Client: The target is tail assembly chaperone gp38 from Enterobacterales: MKSITVDSTGNITGMYLSEDDISPVAGIIAVGLSDDDWKSVGPGYTYVNGSLIPPAAKTPEEVLAEQNAGKVAVNTAKKTELIAAATDRISVLQDAVDLEMATEDEAAALPLWKKYRVLLSRVDVQSPAPIVWPDKPSA

The starting minibinder is: SMMKIKSFLDRLEAEKSPEKRRKLIRSFARKNGMTPGEVFGYPVYKSGAMAMHVYSPSPYLILFNN

Predicted structure:
Amino acid sequence: MKSITVDSTGNITGMYLSEDDISPVAGIIAVGLSDDDWKSVGPGYTYVNGSLIPPAAKTPEEVLAEQNAGKVAVNTAKKTELIAAATDRISVLQDAVDLEMATEDEAAALPLWKKYRVLLSRVDVQSPAPIVWPDKPSA
Amino acid sequence: SMMKIKSFLDRLEAEKSPEKRRKLIRSFARKNGMTPGEVFGYPVYKSGAMAMHVYSPSPYLILFNN
Repeated sequence: MKSITVDSTGNITGMYLSEDDISPVAGIIAVGLSDDDWKSVGPGYTYVNGSLIPPAAKTPEEVLAEQNAGKVAVNTAKKTELIAAATDRISVLQDAVDLEMATEDEAAALPLWKKYRVLLSRVDVQSPAPIVWPDKPSA
Repeated sequence: SMMKIKSFLDRLEAEKSPEKRRKLIRSFARKNGMTPGEVFGYPVYKSGAMAMHVYSPSPYLILFNN
């Protein structure tokens, strides 16, 4: 018999496999589940008044808000990573120019990377529209 | 997680050999960093909020971290 344990507020606190009914722990209620209930039970379910209660269905607004938050998080991480990489590259190029050690290619690359970082800083990660990322300089 | 525990208990229920059931329990406990113990006279394996009862004829309890 497959069972759950339930606290006083209906939260599922554990799962059992036993051949007999079990009430081994004070203050914990063990409830046998049918095969169908066992197949259905999962994260967010509660057991209230003799019934498994599914987690509340998310409204279309809640689903959209979660999707948008996920997109913002991914885009924020990408913006941060690209700015950091551009900053590291600019730092090396700037040092080479300052020390009069820059090759022609390095000296030409410095303003391209600076422009790229400026364009990255202007990316609006909160925008609902698809983000157009600036092109990374080839050098 | 609840789904990993469900899957394990389903697999354990299907296994009728007492020796193979013990092997499954030890393997799952080891893979999940669970240590043996006792709750109210029943043998258990625990790691954080997750526990299994292991006795003959074999009630099993797995507790969740809320």

Consultant: All structures and binding effects here are computed rather than measured, so they may be mistaken.

Client: Is L9F+L61A in the binder tolerated without loss of affinity?

Consultant: No, predicted affinity falls sharply. Leu9, in the binder's first helix, rests against target Met15, Leu17 and Trp38, while Leu61, in its last strand, covers target Tyr16. The variant has no reliable pose. One swap adds bulk and the other removes it, and their effects cannot be separated here.

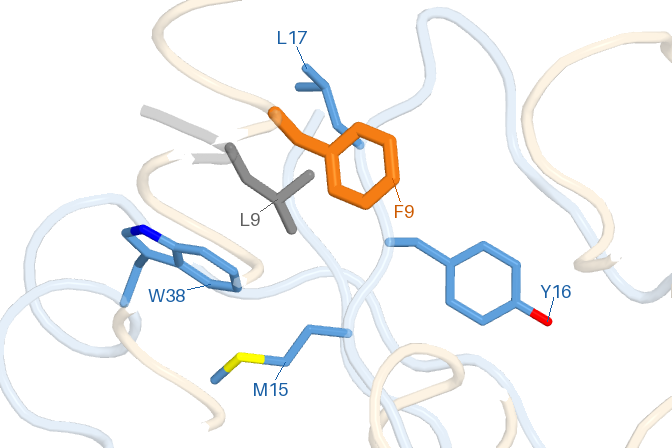
L9F laid onto the earlier pose by target Met15, Tyr16, Leu17 and Trp38, with the old side chain gray, the new one orange and target residues blue. Here and below, any dashes link polar atoms that lie close in one sampled model; only those that persist from model to model count as bonds in the text.

Client: What does Y60S+L61K do to binding?

Consultant: Nothing notable; predicted binding holds steady, and the start remains the current lead. The strand loses its backbone hydrogen bond to target Leu17 and its packing against target Tyr16. The binder also shifts, undoing the packing of its Phe64. These losses leave the even outcome unexplained.

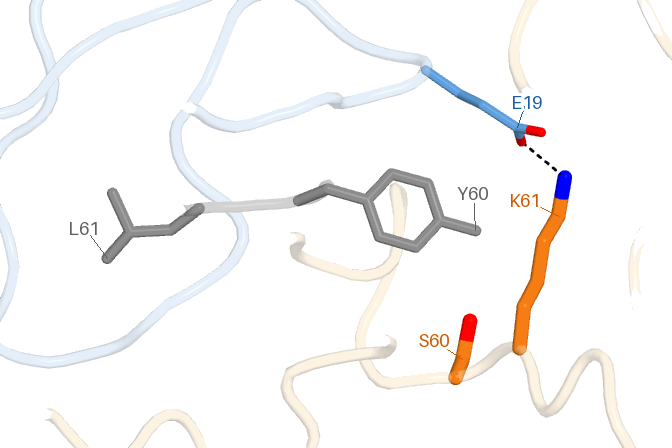
Y60S+L61K near target Glu19, with the old binder laid onto the new pose.

Client: Does binding get worse or better with R21K+Y60V?

Consultant: Much better, the predictions say, so this becomes the current lead. Binder Arg21, in the second helix, only grazes target Glu19, and Lys21 has no lasting contact. Val60 keeps the backbone bond to target Leu17. Binder Pro59 gains target Tyr16, while binder Met3 leaves target Pro43. Valine's preference for strands may steady the pairing, but either swap could contribute.

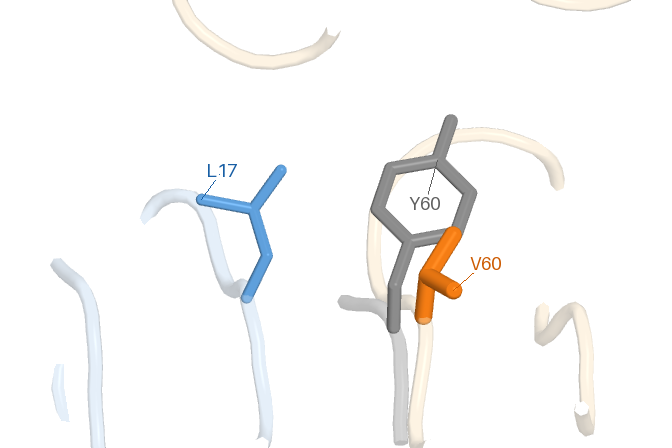
Y60V beside target Leu17.

Client: Does P59Y+I62W strengthen or weaken the complex?

Consultant: It is predicted to weaken it greatly, leaving no dependable pose. In the current lead, Pro59 touches target Tyr16 and Ile62 pairs backbones with target Met15. Two large aromatic side chains may be more than this strand can accommodate.

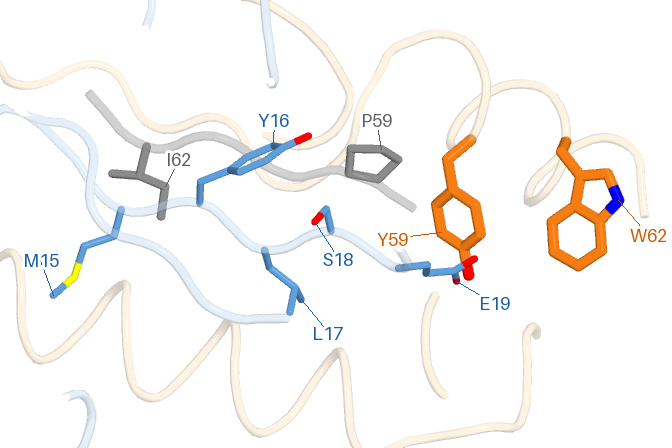
P59Y+I62W laid onto the earlier pose along target Met15 through Glu19.

Client: Is L9F+F40D tolerated without loss of affinity?

Consultant: Yes, and predicted affinity even improves, so both swaps carry forward. Phe9 keeps leucine's contacts with target Met15, Leu17 and Trp38 and adds Tyr16. Binder loop position 40 has no stable contact before or after. The ring plausibly fills this hydrophobic patch better, though its effect is not isolated. That casts suspicion on L61A in the first variant.

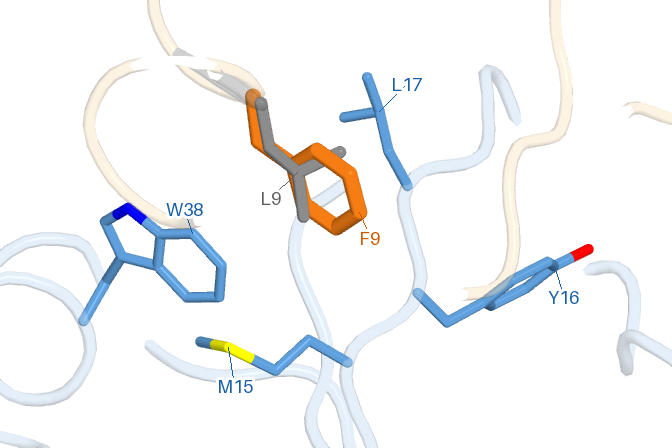
L9F among target Met15, Tyr16, Leu17 and Trp38.

Client: What does E13N+F64Y do to binding?

Consultant: It weakens predicted binding severely, and no trustworthy pose emerges. Binder Glu13 lies against target Leu17 and forms a salt bridge with target Lys2, which neutral asparagine cannot replace. Binder Phe64 nestles along target Ile12 through Met15, where an added hydroxyl might be hard to bury. Either could be responsible.

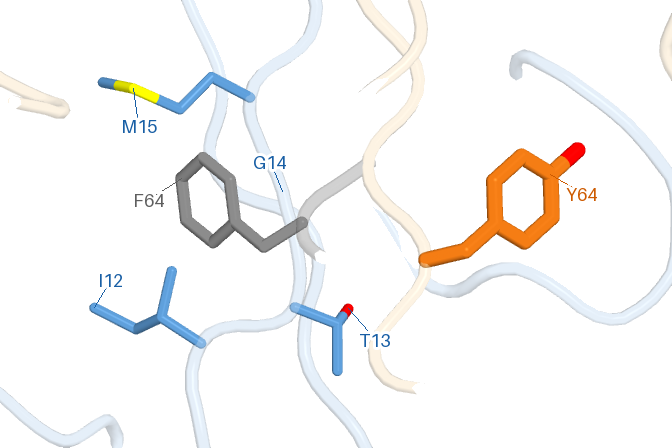
F64Y laid onto the earlier pose by target Ile12, Thr13, Gly14 and Met15.

Client: Can you tell me whether binding gets worse or better with I5Y+K6Y?

Consultant: Far worse, by prediction. Tyr5 touches target Met15 as isoleucine does. Binder Lys6 hydrogen-bonds to the backbone of target Trp38, Lys39 and Val41, and Tyr6 drops the Trp38 bond. Binder Asp10 loses its own bond to that tryptophan too. Lysine's charged tip probably suits the exposed carbonyls at this target helix's end better than a hydroxyl.

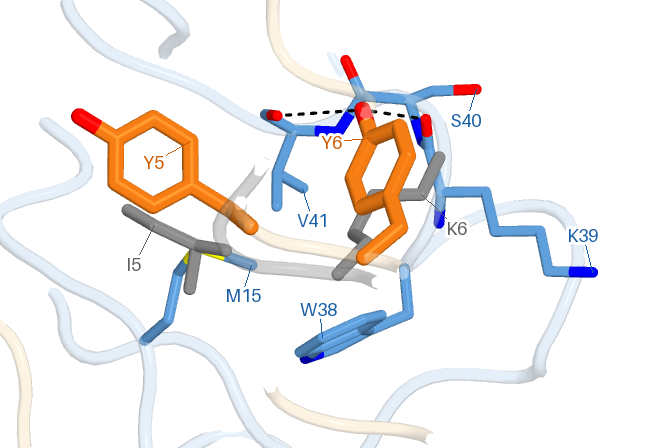
I5Y+K6Y near target Met15, Trp38, Lys39 and Val41, with the old binder laid onto the new pose.

Client: Does F9H+L63Y strengthen or weaken the complex?

Consultant: It weakens the modelled complex greatly, and the binder's placement becomes uncertain. Histidine brings polarity to the hydrophobic patch that binder Phe9 fills, while tyrosine enlarges strand position 63, where leucine meets target Ile28. Both are plausible mismatches.

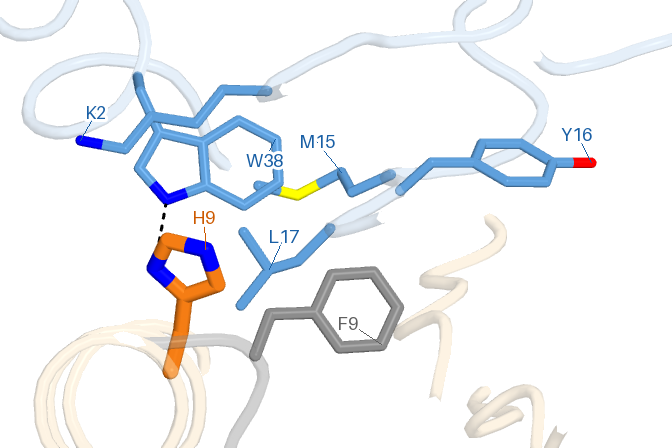
F9H with target Lys2, Met15, Tyr16, Leu17 and Trp38.

Client: Is D10E+L12P tolerated without loss of affinity?

Consultant: No, a large loss is predicted, with no convincing pose. Binder Asp10 links target Lys2 and Trp38 through a salt bridge and a hydrogen bond, and binder Leu12 leans on target Leu17. Proline probably disrupts the first helix, and glutamate, though still acidic, may overreach.

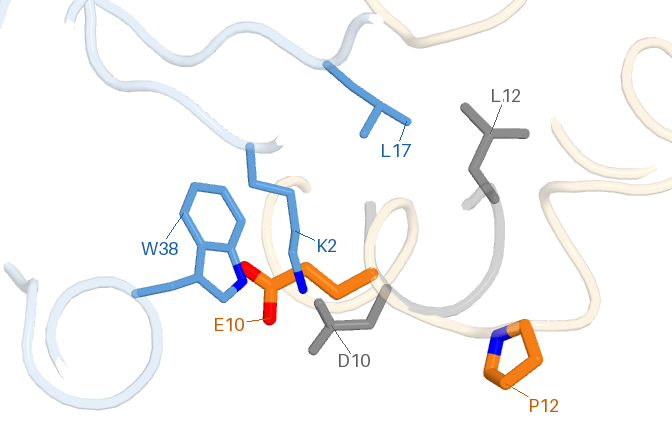
D10E+L12P laid onto the earlier pose near target Lys2, Leu17 and Trp38.

Client: What does K6W+L63Y do to binding?

Consultant: It is expected to weaken binding a great deal. Trp6 lies against target Lys2, Ser3, Met15 and Trp38 but makes none of lysine's hydrogen bonds to the target backbone. Tyr63 gives up target Ile28 for glancing contacts, and binder Asp10 loses its bond to target Trp38. The new packing apparently cannot repay those losses.

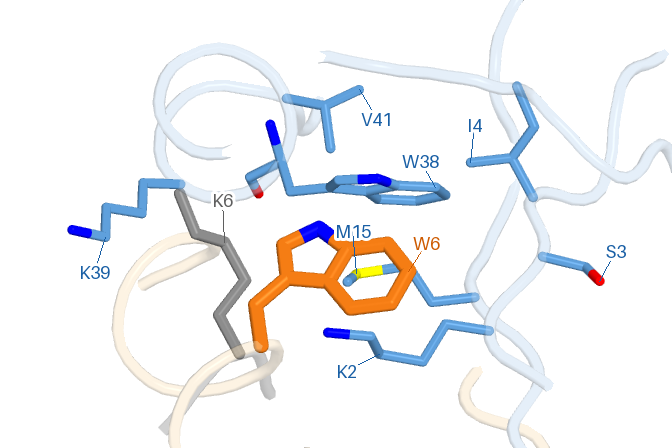
K6W near target Lys2, Ser3, Met15, Trp38, Lys39 and Val41.

Client: Does binding get worse or better with K6D+F9Y?

Consultant: Much worse is the prediction, and there is no firm pose to inspect. Aspartate is short and negative, so it probably suits the target carbonyls around binder Lys6 poorly. Tyr9 would also bring a hydroxyl to the greasy patch around target Met15 and Leu17.

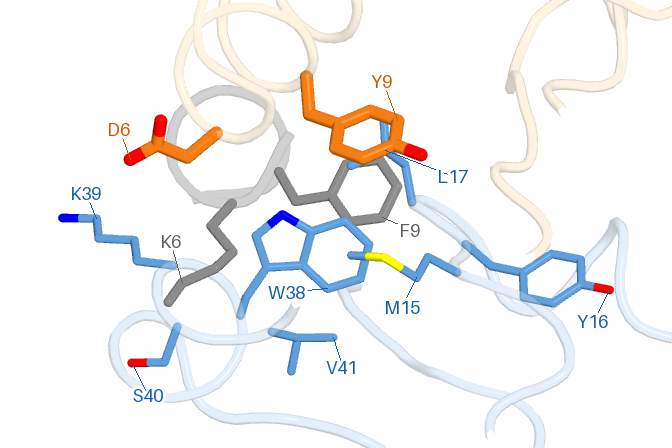
K6D+F9Y with target Met15 through Leu17 and Trp38 through Val41.

Client: Does E19K+K31R strengthen or weaken the complex?

Consultant: Neither, as modelled, so the swaps are not kept. Both positions lie in the binder's second helix and make no sustained target contact before or after, which may be why even a charge reversal matters little.

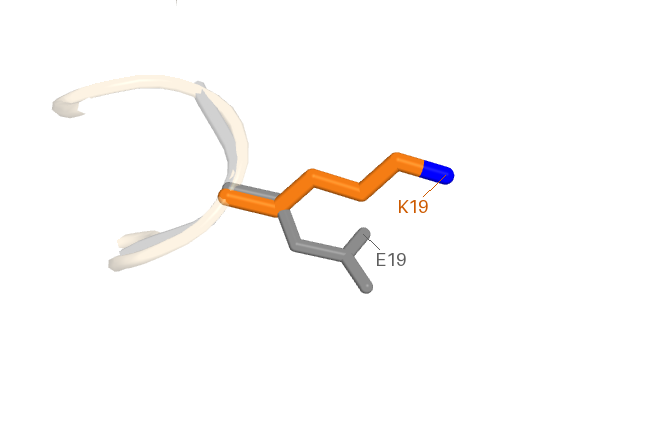
The binder's E19K, with no target residue close enough to draw.

Client: Is L63V+F64S tolerated without loss of affinity?

Consultant: No, computed affinity drops. Ser64 keeps the backbone bond to target Thr13 but loses the ring's packing across target Ile12 through Met15. Val63 no longer reaches target Ile28 and only brushes Thr13 and Gly14. Backbone pairing seems to need hydrophobic side chains supporting it.

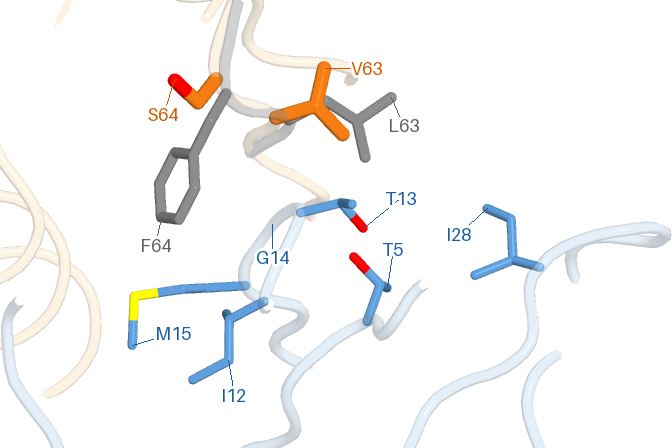
L63V+F64S beside target Thr5, Ile12 through Met15, and Ile28.

Client: What does M2V+V60W do to binding?

Consultant: It weakens predicted binding. Val2, in the first helix, retains methionine's partners, target Met15 and Val41 through Pro43. Trp60 keeps its backbone bond and adds packing with target Leu17 and Glu19. Other contacts appear too, though binder Glu13 stops packing against target Lys2. The contacts do not readily explain the decline.

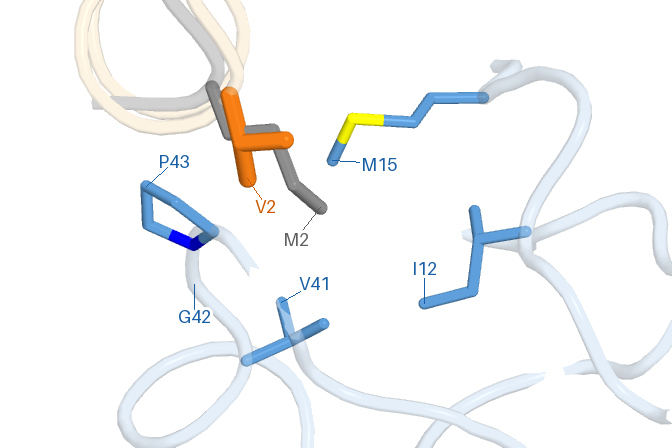
M2V near target Ile12, Met15, Val41, Gly42 and Pro43.

Client: Can you tell me whether binding gets worse or better with K4A+P59E?

Consultant: Better, by prediction, and both swaps join the current lead. Glu59 preserves proline's packing against target Tyr16 and adds a hydrogen bond to it. Binder position 4 has no persistent target contact either way. The new bond may help, as may alanine's preference for helices.

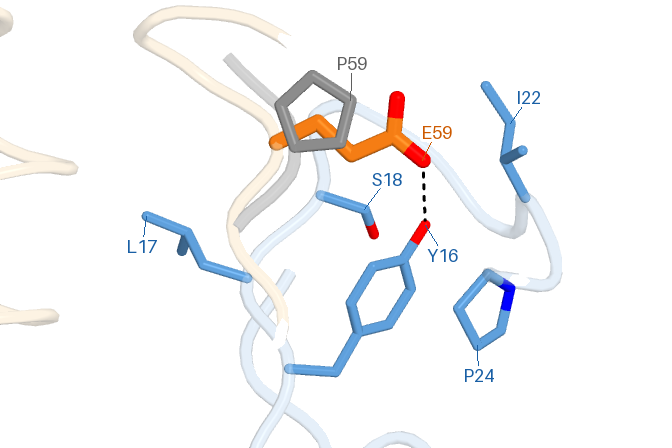
P59E with target Tyr16, Leu17, Ser18, Ile22 and Pro24.

Client: Does L12V+I62A strengthen or weaken the complex?

Consultant: It weakens the predicted complex sharply. Val12 still touches target Leu17, but Ala62 loses the backbone bond to target Met15, the binder shifts, and its Glu13 loses a hydrogen bond to target Met1. Alanine favors strands less than isoleucine, and valine favors helices less than leucine, so both binding elements may loosen.

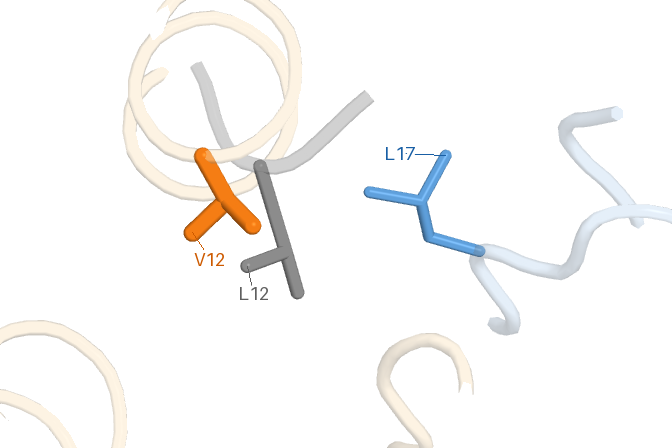
L12V beside target Leu17.

Client: Is D10Y+L61K tolerated without loss of affinity?

Consultant: No, affinity is expected to fall. Tyr10 forfeits aspartate's salt bridge to target Lys2 and hydrogen bond to target Trp38. Lys61 stays against target Tyr16 but loses Pro24. Since L61K also appears in a neutral variant, D10Y is the likelier cause, although the backgrounds differ.

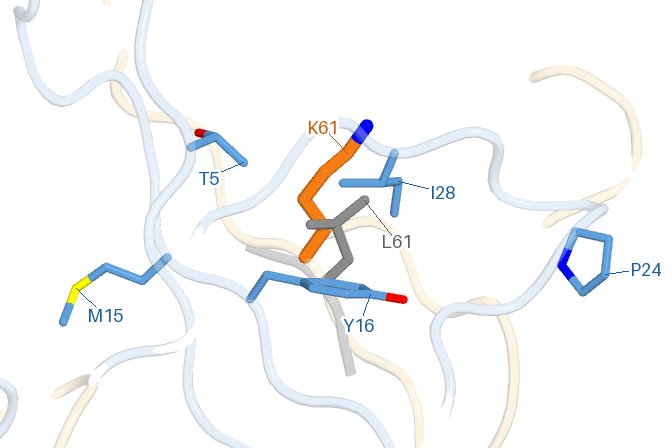
L61K near target Thr5, Met15, Tyr16, Pro24 and Ile28.

Client: Which design comes out best overall?

Consultant: The one carrying K4A+L9F+R21K+F40D+P59E+Y60V, which has a confidently modelled interface and is predicted to bind far better than the start: SMMAIKSFFDRLEAEKSPEKKRKLIRSFARKNGMTPGEVDGYPVYKSGAMAMHVYSPSEVLILFNN

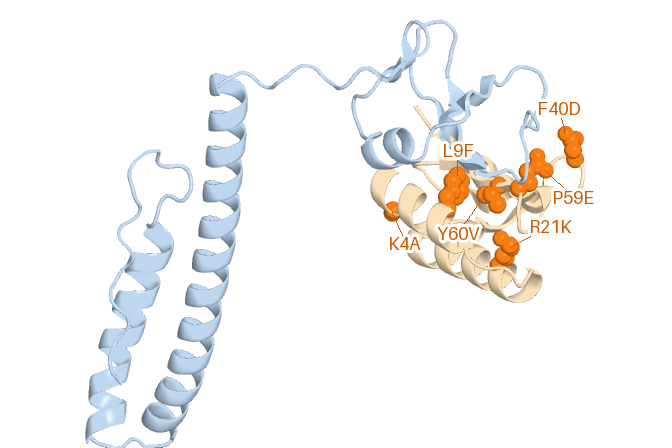
The whole final complex, with the target pale blue, the binder pale orange and side chains that differ from the start as orange spheres.

Client: What does this target want from a binder?

Consultant: The predictions favor a helix and a strand working together. The helix covers target Met15, Leu17 and Trp38 with hydrophobic side chains at binder positions 2, 5, 9 and 12, with phenylalanine at 9 in the best design. Polar anchors surround them: binder Lys6 for the target backbone at Trp38, Lys39 and Val41, and acidic Asp10 and Glu13 for target Lys2.

The strand pairs through binder positions 60, 62 and 64 with target Leu17, Met15 and Thr13. Here the predictions favor strand-forming Val60 and Ile62, a nonpolar ring at 64, leucines at 61 and 63 for target Tyr16, Pro24 and Ile28, and Glu59 to hydrogen-bond with target Tyr16.

They argue against replacing the polar anchors, putting proline in the helix or polar rings at 9, and trimming the strand's hydrophobic side chains or crowding it with new aromatics. Because the swaps come in pairs, each preference at a single position remains an inference.